# Swapping residues in a minibinder against an LVIVD repeat-containing protein

The target is an LVIVD repeat-containing protein from Bacteroidota.

Target sequence: MVDGQYAYVTLRTGTMCANGQNLLEVIDISSIENPYLVKSYPMFNPHGLGVDGNLLFICDGAAGLKIYDKTDPMAIITNQIAHYPDFDTYDVIPLNGVLMLVGPGGIYQYDYSDPSNIVQISHIPIIEE

Starting binder sequence: MSRIERLVEEFFRQLKRQGASKEEIREILRVLARYIKDDPEIVRAMRRRGRKYLGEDFDFLDN

Modelled complex:
Amino acid sequence: MVDGQYAYVTLRTGTMCANGQNLLEVIDISSIENPYLVKSYPMFNPHGLGVDGNLLFICDGAAGLKIYDKTDPMAIITNQIAHYPDFDTYDVIPLNGVLMLVGPGGIYQYDYSDPSNIVQISHIPIIEE
Amino acid sequence: MSRIERLVEEFFRQLKRQGASKEEIREILRVLARYIKDDPEIVRAMRRRGRKYLGEDFDFLDN
């Protein structure tokens, strides 16, 4: 996910040479010829991510949905706006204050006008029980 | 109208209330397609209810 001079990447690696298997990585891409890793942050089991302005939404598997202020890419983990540990999600799509969220329970819409207190707008169950 | 169709209608109505363009709605459906393709009731409801918002039927799986 590219945003300005930075790219944001989640990694779920179990391969050798990785001390942290699950990471959020921030890559400086201001020089196309010489991209470089600026910072890595430990995550639990990161999946999809979304960006809207200074907001970074991360679906961190069983750890839930995490929302960060990414204004300073060197301080993302210390600028966590909210953490919703009960949200087991695969993917998120933020759009104009409404977050589309997809997980085992189906498709949700949340109002994220206040990212520290997102409010469920709708829920469409995907799989019958 | 079935319960699923009502929920899908509310989903689209909310997107329009937030100012989503046809192209933005189409992109959202493209992302959702990979997650709903095995549920024919939801696919059918998304196609039927979405038609009035998109002006066309959305192709969820290149059916």

All structures and outcomes here were predicted by computation, and none was measured in an experiment.

1. Swapping E to Q at position 24 was predicted to leave binding essentially intact. Either side chain on the binder's second helix rested against target L95, suggesting that the negative charge was dispensable. The starting design remained the incumbent, the best so far.

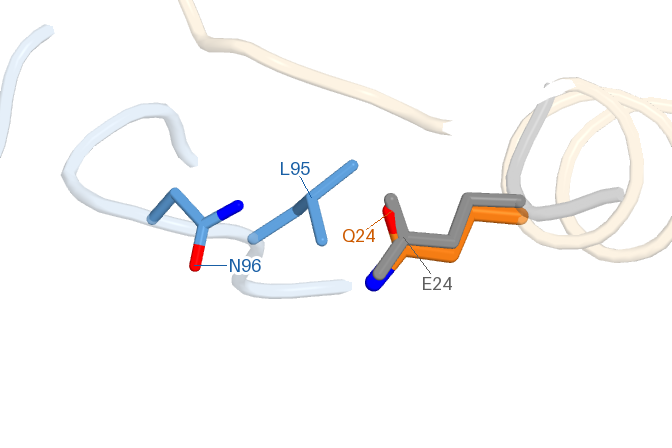
E to Q at position 24 beside target L95 and N96, with the old side chain gray, the new one orange and target residues blue. Only one of the repeated predictions is pictured each time, with dashes for its possible hydrogen bonds; the text goes by what most predictions agree on, which may be fewer bonds.

2. In simulations, the variant with I to L at position 42 was predicted to bind more favorably than the incumbent. This third-helix residue shifted from target I126 to I124, where leucine's different branching may have fitted better. Contacts also rearranged elsewhere, including a new hydrogen bond from binder Q18 to the backbone of target L95. The swap was kept.

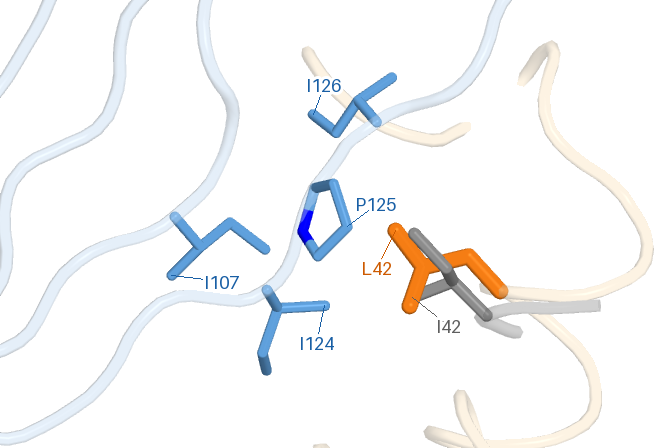
I to L at position 42, with target I107, I124, P125 and I126.

3. With F to V at position 11, the modelled binder seemed to bind far less strongly. From the first helix, phenylalanine had contacted target M100, I107, Q109 and I124, with a backbone hydrogen bond to Q109. The variant could not be placed reliably, perhaps because valine was too short to cover this largely hydrophobic patch. It was dropped.

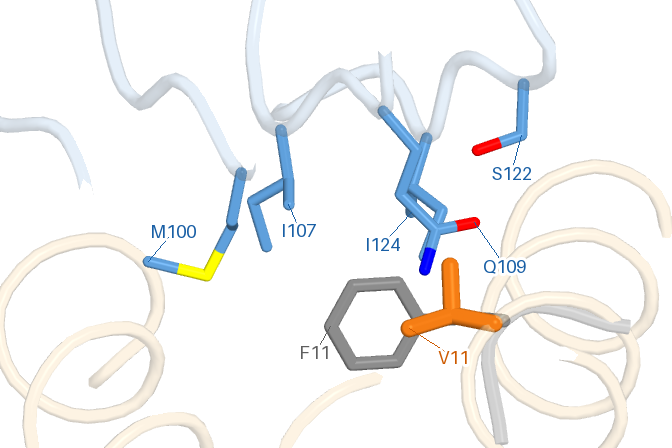
F to V at position 11, overlaid on the earlier design's pose, with target M100, I107, Q109, S122 and I124.

4. Should D to F at position 39 be made, the prediction ran, recognition of the target would deteriorate. Aspartate in this binder loop only grazed target I126 and I127, whereas phenylalanine settled against both. However, binder Q18 lost its hydrogen bond to target L95, and binder V31 left target D91, so the local gain may have disturbed the wider fit. Aspartate stayed.

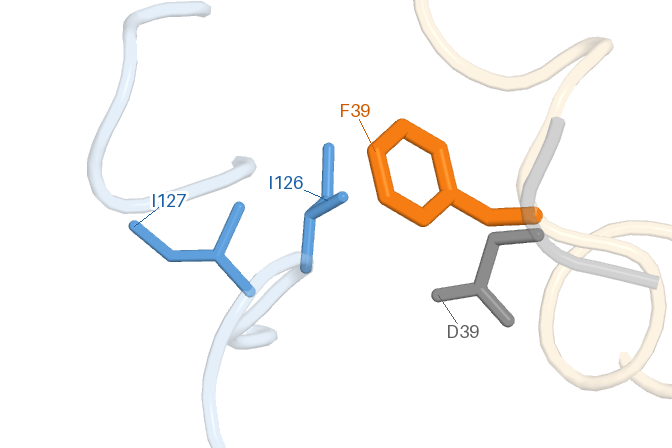
D to F at position 39, with target I126 and I127.

5. For F to M at position 11 with D to E at position 39, the model expected binding to hold. Methionine retained target M100 and I124 but lost I107 and Q109, while glutamate reached target I126. A long hydrophobic chain may have partly replaced the ring, although glutamate could also have compensated. The incumbent stood.

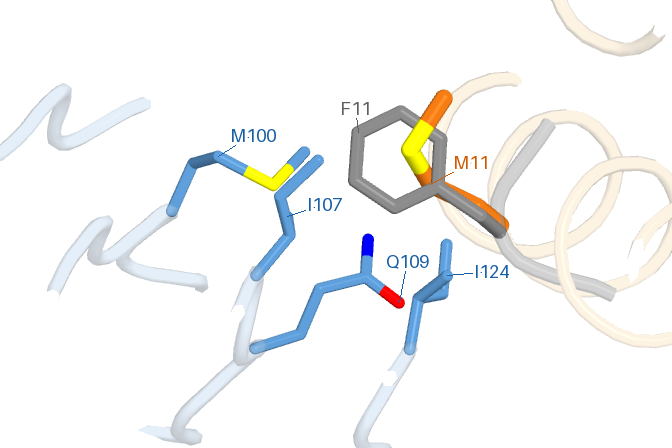
F to M at position 11, with target M100, I107, Q109 and I124.

6. Applied to the incumbent, L to M at position 32 with L to I at position 42 strongly disfavored predicted binding. Methionine preserved contact with target M100 and I107, while isoleucine moved back from target I124 to I126. Binder Y35 lost its hydrogen bond to target D91, and binder F11 left target I107. The pair, which undid an earlier gain, was discarded without revealing methionine's own effect.

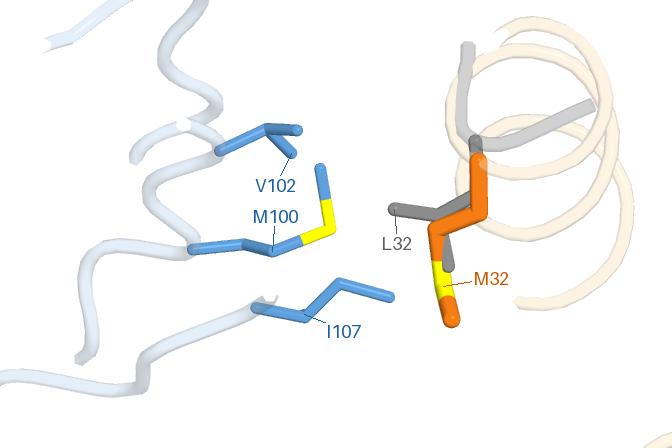
L to M at position 32, with target M100, V102 and I107.

7. Introducing V to E at position 8 was predicted to lower binding sharply. Valine on the first helix had only brushed target I124, so direct contacts hardly explained why the variant found no dependable placement. A charge may have been poorly tolerated in hydrophobic surroundings. Valine was retained.

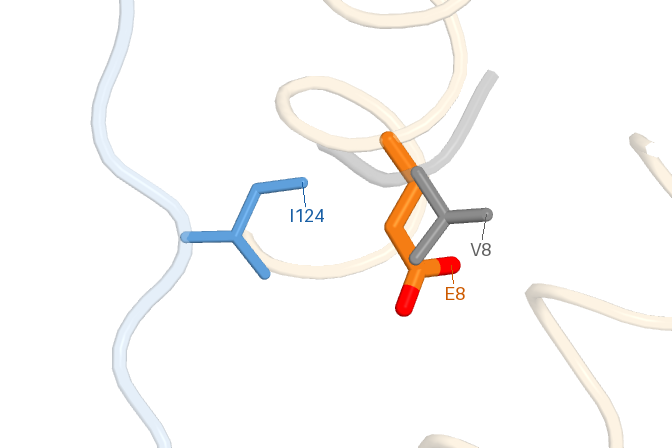
V to E at position 8, with target I124.

8. In simulations, the variant with V to A at position 8 and A to V at position 20 was predicted to bind far less favorably. The original helix and loop residues had skimmed target I124 and L95, respectively. No trustworthy complex emerged to show whether lost bulk at one site or added bulk at the other mattered. Neither swap was kept.

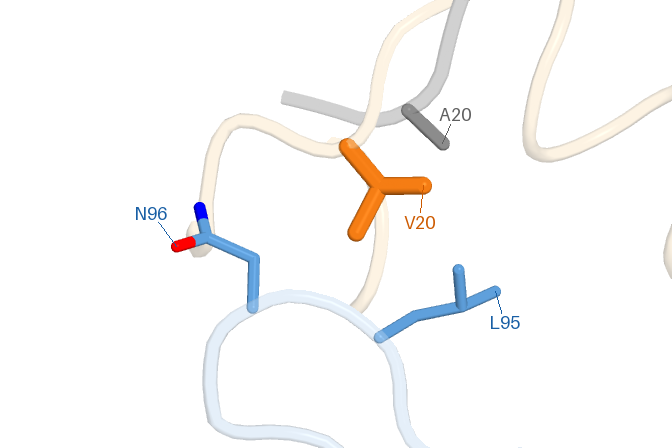
A to V at position 20, with target L95 and N96.

9. With E to V at position 24 and Y to Q at position 35, computed binding appeared much weaker. Glutamate had touched target L95, while tyrosine on the second helix had lain against target Y90, D91 and V102 and hydrogen-bonded to D91. Losing that ring and hydroxyl was a plausible cause, but the swaps came together and the variant's position was uncertain. Both were dropped.

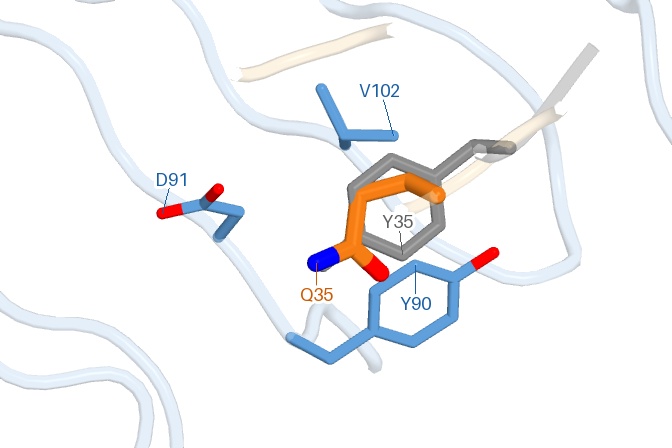
Y to Q at position 35, with target Y90, D91 and V102.

10. Were L to F at position 15 made, recognition was expected to deteriorate. Leucine on the first helix scarcely reached target Q109, whereas phenylalanine contacted target L95, V98, M100 and Q109. Binder Q18 meanwhile lost its hydrogen bond to target L95. The ring may have crowded its neighbors despite touching more of the target, and leucine stayed.

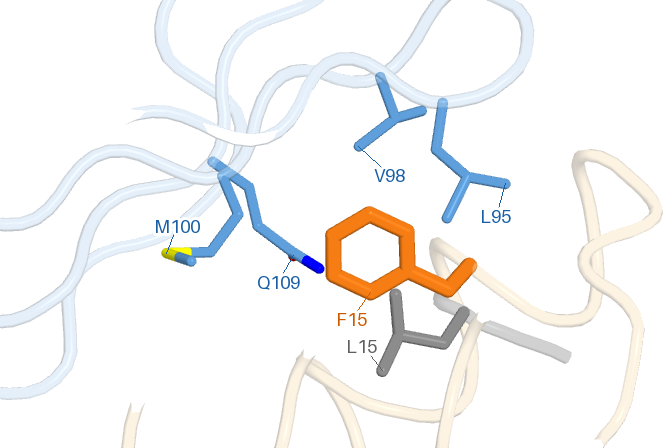
L to F at position 15, with target L95, V98, M100 and Q109.

11. For E to R at position 24, the model expected binding to fall steeply. Glutamate had leaned on target L95, but the variant had no reliable placement. Since neutral glutamine had been tolerated, arginine's size or positive charge was a likelier cause than loss of the acid. The incumbent stood.

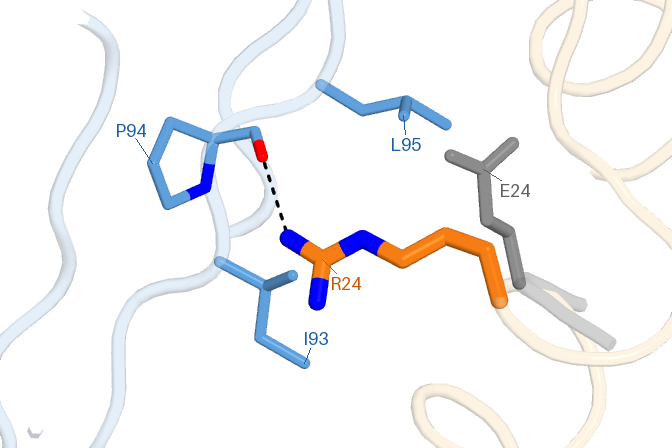
E to R at position 24, with target I93, P94 and L95.

12. Applied to the incumbent, D to I at position 39 disfavored modelled binding. Isoleucine made firmer contact with target I126, but binder Q18 again lost its hydrogen bond to target L95. Together with the phenylalanine result, this suggested that the loop preferred a polar residue. Aspartate was retained.

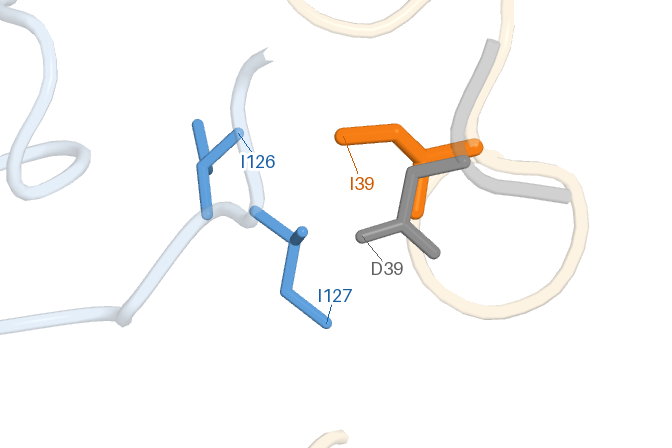
D to I at position 39, with target I126 and I127.

13. Introducing V to D at position 8 with M to V at position 46 was predicted to lower binding greatly. Both original residues lightly touched target I124, and the third-helix methionine also grazed target I107. These faint contacts did not explain the absence of a credible complex, though the binder's own packing may have suffered. The pair was discarded.

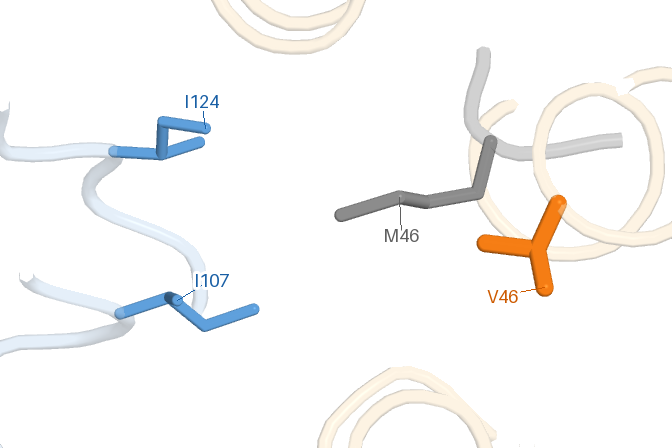
M to V at position 46, with target I107 and I124.

14. In simulations, the variant with Q to N at position 14 was predicted to bind more favorably. Glutamine on the first helix had rested against target Q109 and I121. Asparagine kept the I121 contact and hydrogen-bonded to Q109, perhaps because its shorter chain positioned the amide better. Binder L15 also reached target M100. Binder Q18 lost its hydrogen bonds to target L95 and N96, so these appeared dispensable. This variant became the incumbent.

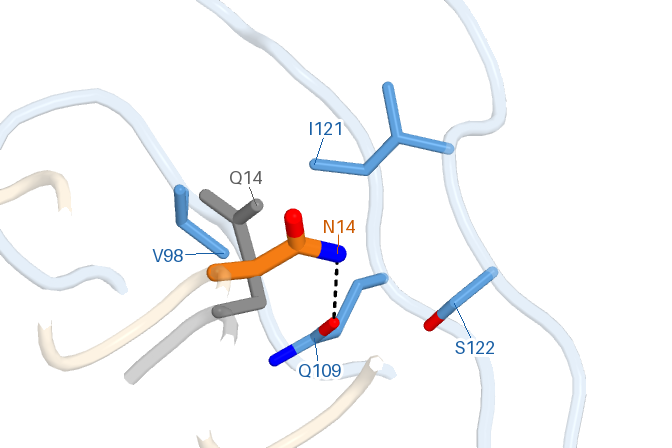
Q to N at position 14, with target V98, Q109, I121 and S122.

15. With I to D at position 4 and L to H at position 32, the modelled binder seemed to bind far less strongly. Aspartate gave up faint contacts with target I124 and P125. Histidine touched target M100 and V102 as well as leucine's partner I107, but a polar ring probably suited this hydrophobic surface poorly. Either swap could have contributed, and both were dropped.

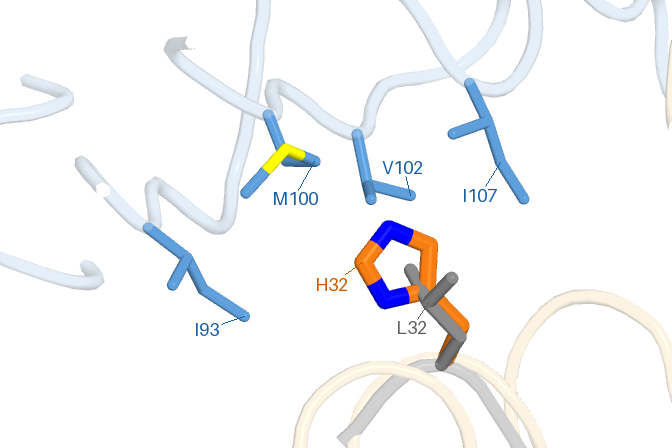
L to H at position 32, with target I93, M100, V102 and I107.

16. Should F to Y at position 11 be made, the model indicated, recognition would deteriorate severely. Tyrosine kept target I107, Q109 and I124 but lost target M100, as did binder L15 and I28. The added hydroxyl may have been hard to bury, displacing nearby hydrophobic contacts. Phenylalanine stayed.

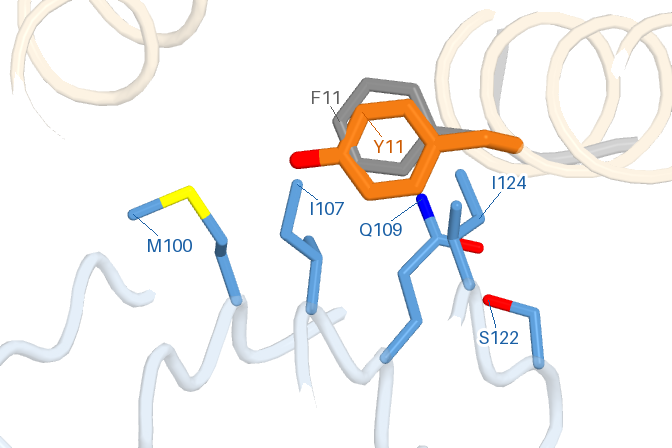
F to Y at position 11, with target M100, I107, Q109, S122 and I124.

17. For Q to N at position 18 with I to V at position 28, the model expected binding to rise. Both shorter residues kept their partners: target V98 for asparagine, and target I93 and M100 for valine. Binder L15 and L32 gained target V98 and I93, respectively, and binder E24 hydrogen-bonded to target N96. Trimming may have let the helices settle closer, though neither swap was tested alone. Both were carried forward.

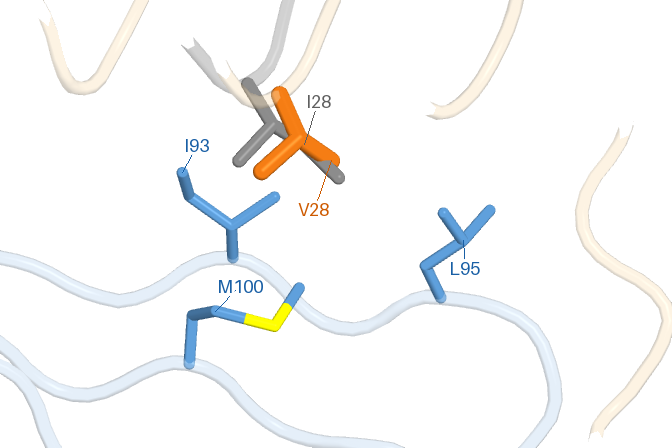
I to V at position 28, with target I93, L95 and M100.

18. Applied to the incumbent, I to M at position 4 with L to N at position 7 was roughly neutral for predicted binding. Position 4 still only skimmed target I124 and P125, while position 7 moved from P125 to I124. Binder V28 lost target I93. This end of the first helix seemed to tolerate the pair, but the incumbent stood.

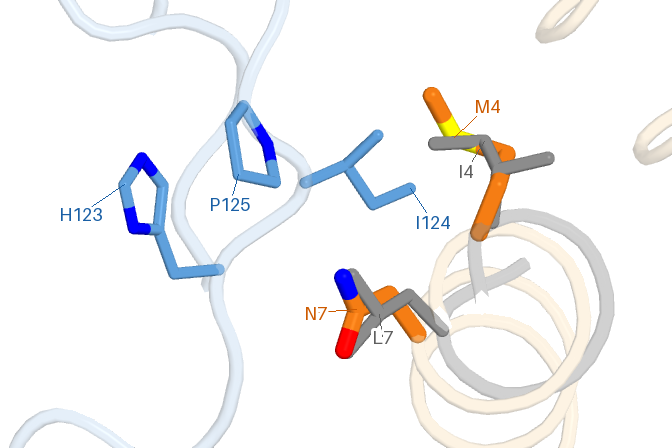
L to N at position 7 and I to M at position 4, with target H123, I124 and P125.

The best design combined I to L at position 42, Q to N at positions 14 and 18, and I to V at position 28. It was predicted to bind far better than the starting design, with a confidently modelled interface.

Final sequence: MSRIERLVEEFFRNLKRNGASKEEIREVLRVLARYIKDDPELVRAMRRRGRKYLGEDFDFLDN

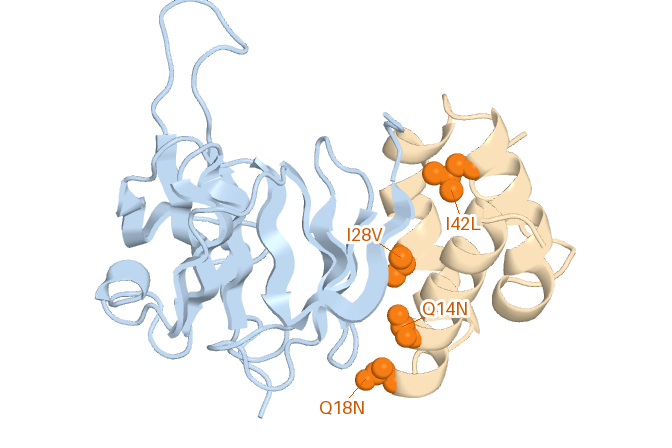
The whole final complex, with the target pale blue, the binder pale orange and side chains that differ from the start as orange spheres.

The predictions favored a binder that covered the target's hydrophobic strands with closely fitted side chains. Binder F11 lay over target M100, I107 and I124, supported by aliphatic residues at binder positions 15, 28, 31, 32 and 42. Polar contacts completed the interface: a short amide at position 14 hydrogen-bonded to target Q109, binder E24 did so to target N96, and binder Y35 and R34 met target D91 with a hydrogen bond and a salt bridge, respectively. The shorter binder residues N18 and V28 were favored as a pair.

The predictions argued against valine or tyrosine at binder position 11, an acid at 8, phenylalanine at 15, arginine at 24 and hydrophobic residues at 39. Replacing binder L32 or Y35 also fared poorly, though each was tried only in a pair. Overall, they favored small adjustments of length and branching over added bulk.